The target is a bacterial site-specific DNA-methyltransferase (adenine-specific), possibly a single domain of it.

Target sequence: MDALIGWIGGKRLLRKVIAPYVPKDITGFIEPFGGAAWMLLYKEKWAELEVYNDLDNRLVNLFLQVKYHPDELIKELDWLVASRKLFGDILKQEGLTEIQRAARFMFLITRSYGSKGDSFGISQKRGVSSMCNRLERIKELHKRLDMVIIENLSYEKVIEKYDTKSNFFYCDPPYMQGYTYENSKQFSHEDLCAKLKKIKGRFILSYDDNPEVLKLYKGFDIKHVTRTKGINRKQGKSEFKEVIIANFDLVESDQEIALTKAKTKVKTTRDIRGIS

Starting minibinder sequence: SVKFSEEEELAVDIILDDVSDYSGEAMQEALEEGLTLEELEAEFEAILRELQEYIEAHKDEFSDEAVDFMMDELDGVFAFTSFFGLEAYMKAQQ

Structure prediction before any mutation:
Amino acid sequence: MDALIGWIGGKRLLRKVIAPYVPKDITGFIEPFGGAAWMLLYKEKWAELEVYNDLDNRLVNLFLQVKYHPDELIKELDWLVASRKLFGDILKQEGLTEIQRAARFMFLITRSYGSKGDSFGISQKRGVSSMCNRLERIKELHKRLDMVIIENLSYEKVIEKYDTKSNFFYCDPPYMQGYTYENSKQFSHEDLCAKLKKIKGRFILSYDDNPEVLKLYKGFDIKHVTRTKGINRKQGKSEFKEVIIANFDLVESDQEIALTKAKTKVKTTRDIRGIS
Amino acid sequence: SVKFSEEEELAVDIILDDVSDYSGEAMQEALEEGLTLEELEAEFEAILRELQEYIEAHKDEFSDEAVDFMMDELDGVFAFTSFFGLEAYMKAQQ
Repeated sequence: MDALIGWIGGKRLLRKVIAPYVPKDITGFIEPFGGAAWMLLYKEKWAELEVYNDLDNRLVNLFLQVKYHPDELIKELDWLVASRKLFGDILKQEGLTEIQRAARFMFLITRSYGSKGDSFGISQKRGVSSMCNRLERIKELHKRLDMVIIENLSYEKVIEKYDTKSNFFYCDPPYMQGYTYENSKQFSHEDLCAKLKKIKGRFILSYDDNPEVLKLYKGFDIKHVTRTKGINRKQGKSEFKEVIIANFDLVESDQEIALTKAKTKVKTTRDIRGIS
Repeated sequence: SVKFSEEEELAVDIILDDVSDYSGEAMQEALEEGLTLEELEAEFEAILRELQEYIEAHKDEFSDEAVDFMMDELDGVFAFTSFFGLEAYMKAQQ
């Protein structure tokens, strides 16, 4: 299942690499840094207990409204059809219901529009089509979330709440070389590492392939994942390098077969993009 | 939602991750430079055009439905074209 919203730095390929490594003998699957729920939504069900957590109130509220009030959310989104004045008013409104807040948050994330060539690059007609596709995803996501527990806690608290030997945690924290706004003041990569060293359950952690990350997690099982970028803002092509880190052996399994298939498909896609 | 073959889905995923990474680099640079709303608008329009051309360069290898899906996902990445959306979008990445 695709994510409900498009995010910068998508996990479409990385989740395919990670999924075969997720242990099959788990009672619970927990995402402390839920985000768009890329891993949670990769399968119809990971475990009997599934937990989505995020610190961002707006994102959690969106998932809560999809889970409990999908028809009302869909109705609100239908009425947010592209309008320049309405878009401006959305940014300034107060006193909204939680359903209205979720709809406006999703609208801001998934749409833009313009009038008479004042578009921020997205036509009003295309924006309407994209919204219809998002509405269909809401119905599917509602079904998927039926038995999923949605938390709005710090990652420390959700780990403490669900940490048992039989539970598995997928951790997708802010990357070390990612967006630097408030990152150093509000999130400690060292504190996360200290928490994960004491965990009873199993985890997989994704990070940028950065010397500081490798230093912090020395002694854990680490796999390097590299993807060639087909497009860059600067001169030339570059690679996007990530690591997956675990407190258990990332042994060969369905993952090796999946990587072989992905490599074959990546080569075919490179031919399509005119690499030759 | 739209359904593709496994081969087409993987190929779409490759393109959309490239688009998302490129957009992230652009938004991060714009935030660091402290662009005005007008400068952000012009920058994002230029980036959107580049990424539309990137997807268009692959159109002959995809179904019409897959091209439309990729263009809709590109629209979703650029939903934060107003100044008020950029900060919220960057926080949502965390």

All structures and binding effects described here are computed predictions, not measurements.

Design 1 introduces G24V and K91D into the starting binder, where G24 grazes target I8 and K91 grazes target Y181. The modelled interface is plausibly less stable than that of the parent sequence, meaning the best binder so far. V24 finds no lasting partner, D91 only brushes target Y179 and Y181, and the binder moves, losing packing against target I122 and T110. That movement may account for the loss, and the pair is dropped.

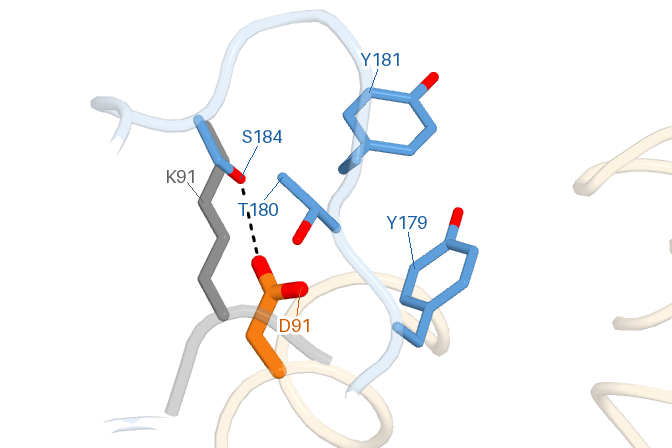
K91D near target Y179 and Y181, with the old binder overlaid on the new pose (old side chain gray, new orange, target residues blue). The close-ups each come from a single predicted structure, whose polar contacts are dashed; the text goes by what most predictions agree on, which may be fewer bonds.

Design 2 combines L51W and D72Y. In helix 2, L51 skims target I231; in helix 3, D72 hydrogen-bonds to target S130 and N133. Checked in silico, the pair looks like a downgrade and is discarded. W51 rests against target I231, and Y72 spreads across target S130, N133, R134 and R137. The larger rings may displace the binder, which loses the salt bridge from its E29 to target R233.

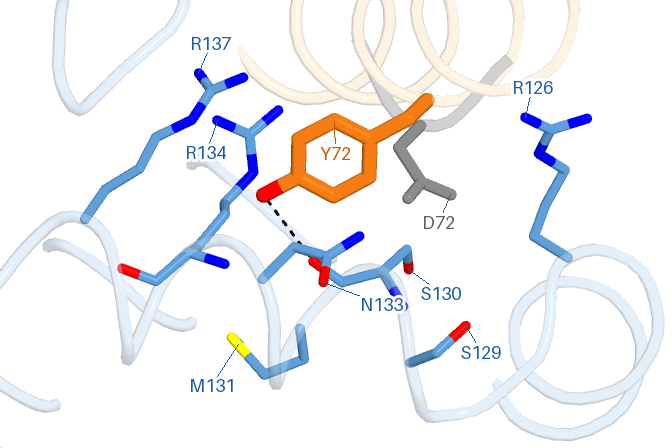
D72Y beside target S130, N133, R134 and R137.

Design 3 carries L31A and E32G in helix 1, where L31 lies against target Y179 and E32 has no persistent partner. Put simply, the pair is predicted to make the binder stick far more tightly. Neither new residue holds the target, but the binder resettles: its D17 and D21 gain hydrogen bonds to the backbone of target K11 and G10, respectively. Trimming bulk or removing charge may permit this fit, although the two substitutions cannot be separated. This design becomes the parent sequence.

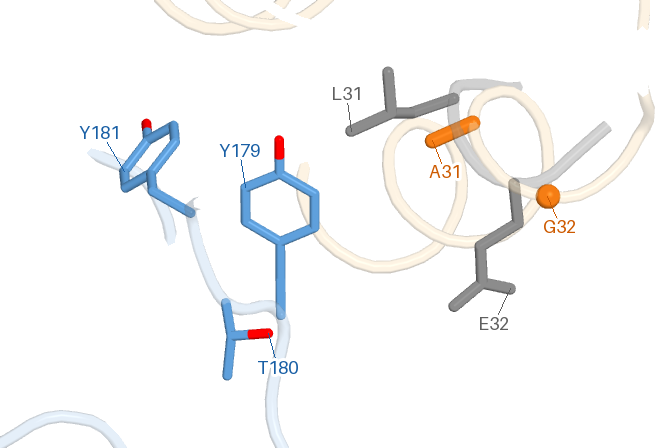
L31A and E32G near target Y179, T180 and Y181.

Design 4 tests Y22E and F44L. Y22 lies along target I231, N232 and R233, hydrogen-bonding to the arginine, while F44 meets target F120. When both are introduced, the predicted complex is weaker, so neither is kept. E22 forms a salt bridge with target K229 and still touches R233, but leaves I231 and N232. L44 has no steady partner, and the binder shifts. A new charge pair apparently cannot replace the aromatic packing.

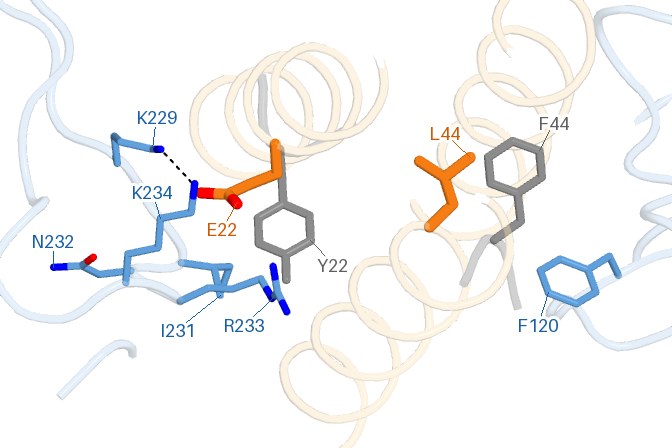
Y22E and F44L with target F120, K229, I231 and R233.

Design 5 makes the single substitution F80T in helix 3. F80 nestles among target G6, W7, I8 and I109, with a backbone-to-backbone hydrogen bond to I109. The computed consequence is essentially preserved binding, and the parent sequence stands. T80 keeps these contacts except for I8 and adds hydrogen bonds to the target backbone at G6 and I109, which may compensate for the missing ring.

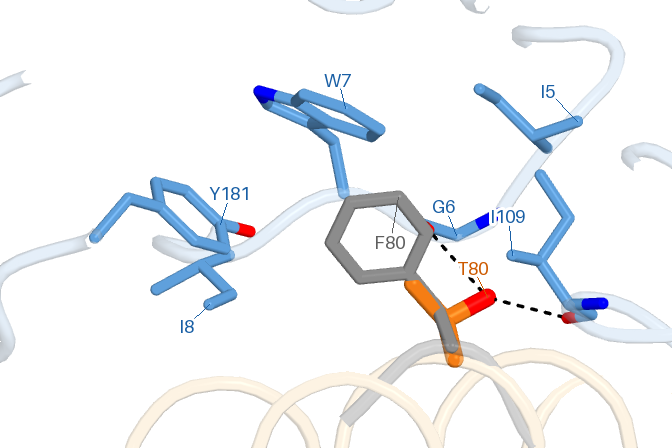
F80T among target G6, W7, I8 and I109.

Design 6 introduces F83A, replacing a helix 3 ring that sits on target L91, L108 and I109. As long as F83A is included, the binder is expected to fall far short of the parent sequence. A83 makes no sustained contact, probably because a methyl group cannot reach this hydrophobic patch. F83 is retained.

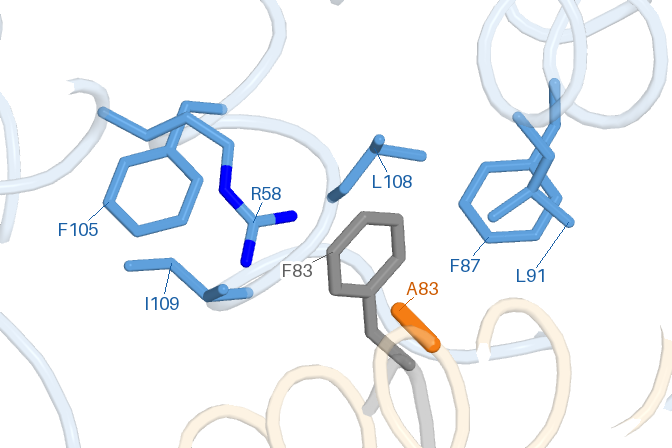
F83A facing target L91, L108 and I109.

Design 7 applies E41R to helix 2, where the glutamate touches and hydrogen-bonds to target Y113. The modelled interface after this substitution is plausibly much less stable. R41 finds no regular partner, and binder F84 separates from target F105. A long, positive side chain seems poorly matched to a site that accepts a carboxylate, and E41 stays.

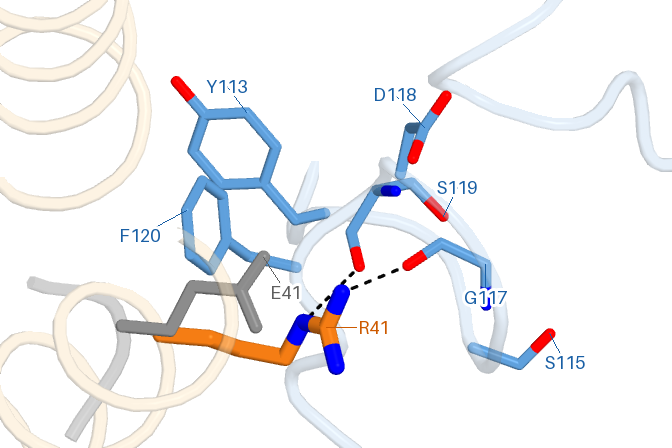
E41R near target Y113, S115 and F120.

Design 8 pairs F69Y with A79G in helix 3. F69 contacts target D2, and A79 contacts target T110 and R111. Checked in silico, the pair looks like a wash and is not adopted. Y69 adds hydrogen bonds to target D2 and R12, whereas G79 only skims the surface around target R111. A polar gain may offset a packing loss, or both may matter little.

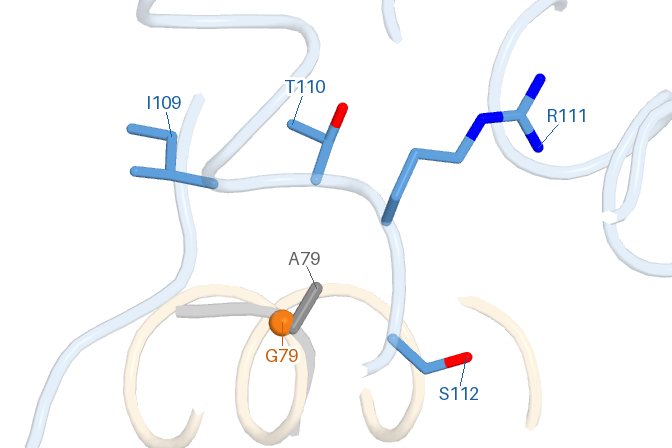
A79G beside target I109, T110, R111 and S112.

Design 9 replaces two helix 3 glycines through G76A and G85V. G76 lightly touches target G6, I109 and R134, while G85 has no consistent contact. Put simply, the pair makes the binder stick more tightly in the prediction, and both substitutions join the parent sequence. The contacts do not explain this: they are unchanged at both positions, and binder D18 loses its salt bridge to target R227. Replacing flexible glycines may steady the helix.

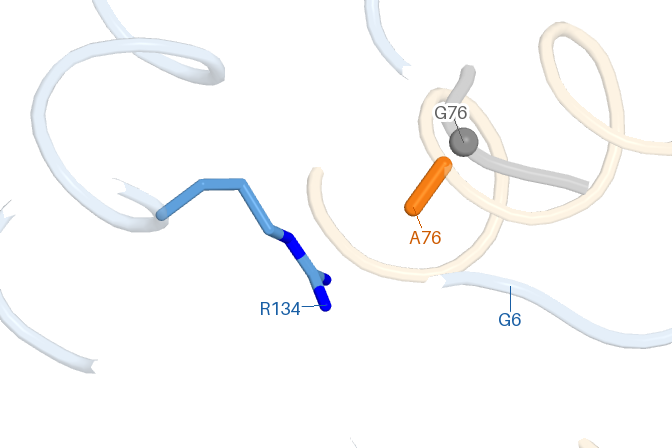
G76A with target G6 and R134.

Design 10 introduces A31L and G32A at helix 1 positions that currently make no steady contact. With these substitutions, the predicted complex is about the same, leaving the parent sequence in place. Neither new residue engages the target. Since leucine returns at no evident cost, the earlier gain may owe more to removing binder E32, though no design tests that alone.

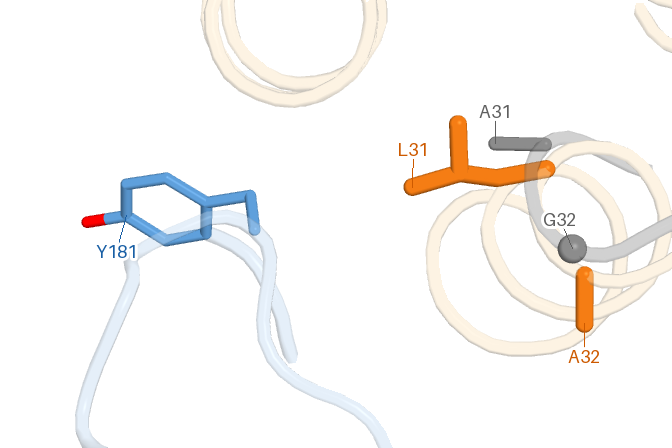
A31L and G32A with target Y181.

Design 11 tests L48I, at a helix 2 residue resting on target I122. The predicted consequence is weakened binding, and leucine is kept. I48 still meets target I122, so the contacts offer no clear explanation. Isoleucine branches closer to the backbone and may suit the helix less well.

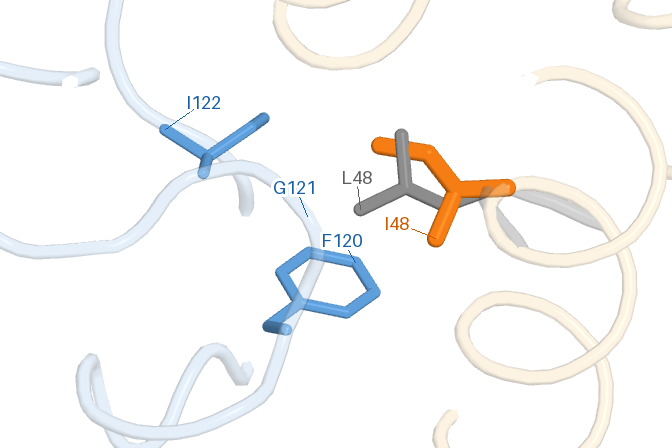
L48I beside target F120, G121 and I122.

Design 12 combines D18S and E25W in helix 1. D18 touches target K229 and hydrogen-bonds to the backbone of target G230, while E25 forms a salt bridge with the same lysine. As long as both substitutions are included, the binder is expected to underperform the parent sequence by a wide margin. S18 keeps the G230 bond, W25 turns to target K234 and Q235, and the shifted binder loses the bond from its D21 to target G10. Removing the acidic partners of target K229 plausibly contributes. The pair is rejected.

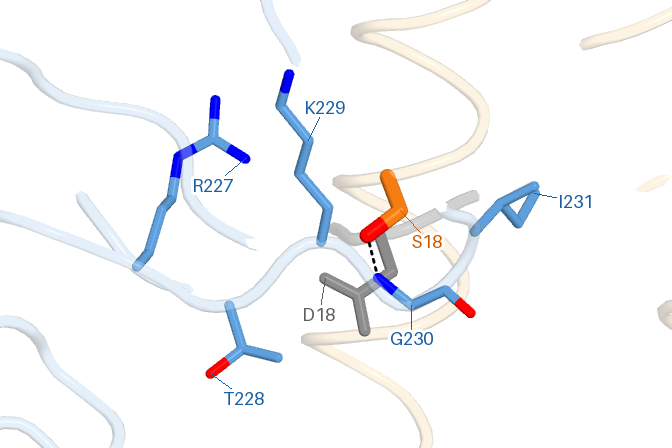
D18S near target R227, K229 and G230.

Design 13 makes Q28N in helix 1, where glutamine leans on target Y179. The computed interface is plausibly more stable, and N28 is carried forward. It touches the same tyrosine, while binder E43 loses a salt bridge to target R233. The contacts leave the gain unexplained, although a shorter amide may cost less flexibility to hold in place.

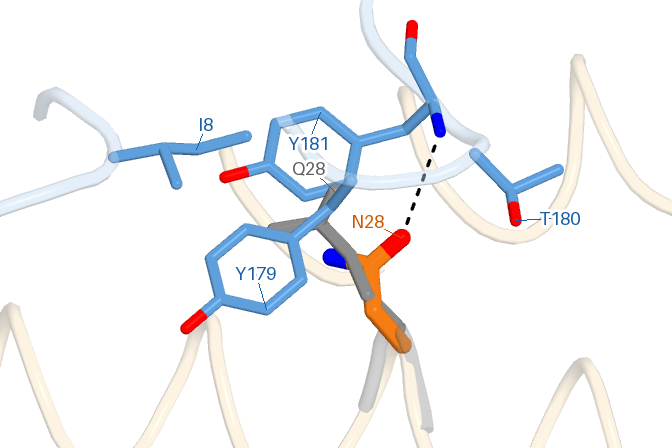
Q28N with target I8, Y179 and Y181.

Design 14 introduces F83I where the ring covers target L91, L108 and I109. Checked in silico, it looks like a large downgrade and is set aside. I83 reaches target L108 and I109 but not L91, and binder E38 loses its salt bridge to target K116. Together with F83A, this suggests that the patch needs the reach or flat shape of the ring as well as hydrophobicity.

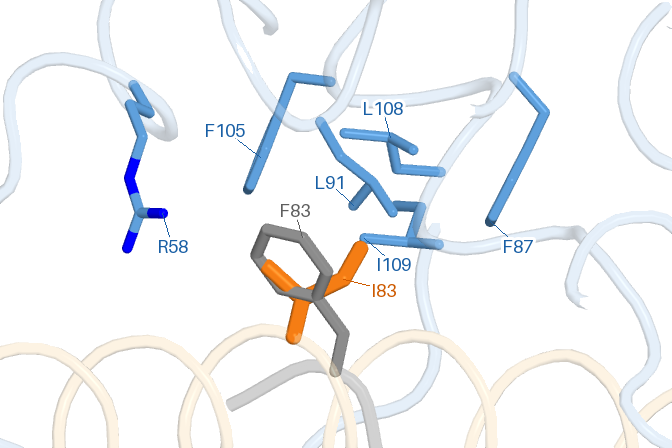
F83I facing target L91, F105, L108 and I109.

Design 15 carries N28Y and A76Q. N28 contacts target Y179, and A76 grazes target G6, I109, T110 and R134. Put simply, the pair is predicted to make the binder stick less tightly, and it is not retained. Y28 additionally reaches target I8 and Q76 presses on target T110 and R134, but binder E41 loses its hydrogen bonds to target S115, and binder D72 its salt bridge to target R126. Added bulk at either site may disturb these polar contacts.

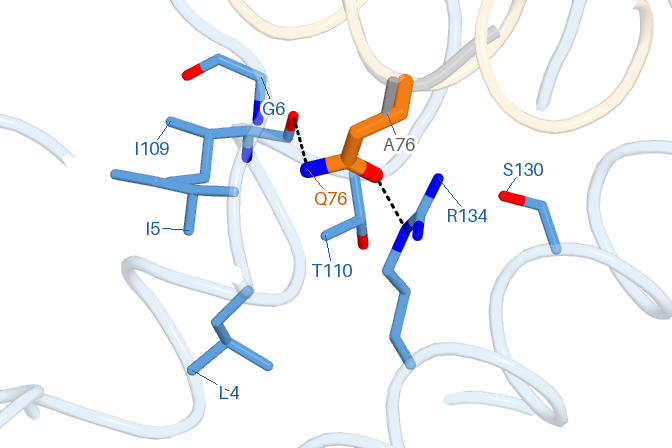
A76Q among target G6, I109, T110 and R134.

Design 16 combines E41K and F80Q. E41 now lies against target G114, S115 and F120, hydrogen-bonding to S115, while F80 contacts target I5 through I8 and I109. When both are introduced, the modelled complex is much weaker, and the parent sequence stands. K41 hydrogen-bonds to target Y113 instead, Q80 bonds to the backbone of target G6 and W7, and binder E38 loses its salt bridge to target K116. Given the results for E41R and F80T, charge reversal is the likelier cause, but Q80 may also contribute.

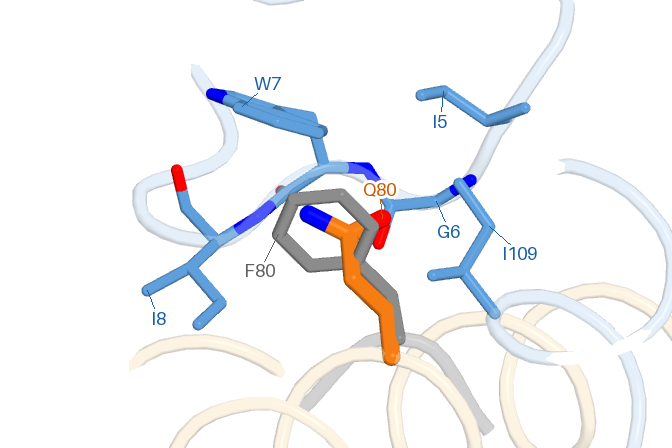
F80Q among target I5, G6, W7, I8 and I109.

The best binder overall is design 13, which carries Q28N, L31A, E32G, G76A and G85V. It is predicted to bind far better than the starting sequence, with a confidently modelled interface.

Final sequence: SVKFSEEEELAVDIILDDVSDYSGEAMNEAAGEGLTLEELEAEFEAILRELQEYIEAHKDEFSDEAVDFMMDELDAVFAFTSFFVLEAYMKAQQ

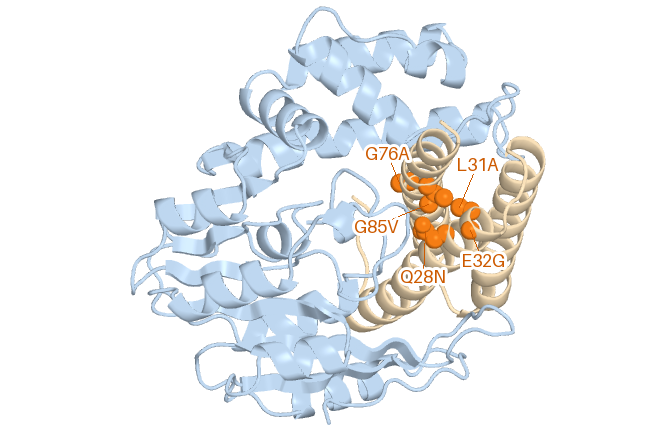
The final complex, with the target pale blue, the binder pale orange and side chains that differ from the start as orange spheres.

For this target, the predictions favor a binder that combines hydrophobic anchors with acidic side chains. Single substitutions support phenylalanine at binder position 83 against target L91, L108 and I109, glutamate at 41 beside the target loop around S115, leucine at 48 against target I122, and asparagine at 28 against target Y179. Binder position 80 accepts either phenylalanine or a hydrogen-bonding threonine. In the modelled complex, binder D17 and D21 also hold the target backbone from G10 to L13, and binder E73 pairs with target R12, R134 and R137, although these positions are untested.

Paired substitutions point less directly to keeping the binder's acids at 18 and 25 near the basic target segment around K229, and its aromatics at 22 and 44 against target I231 and F120. They also favor a small, uncharged residue at 32, and alanine at 76 together with valine at 85. The predictions disfavor positive charge at 41 and smaller aliphatic residues at 83, and they caution against added bulk that gains local contacts while costing hydrogen bonds and salt bridges elsewhere.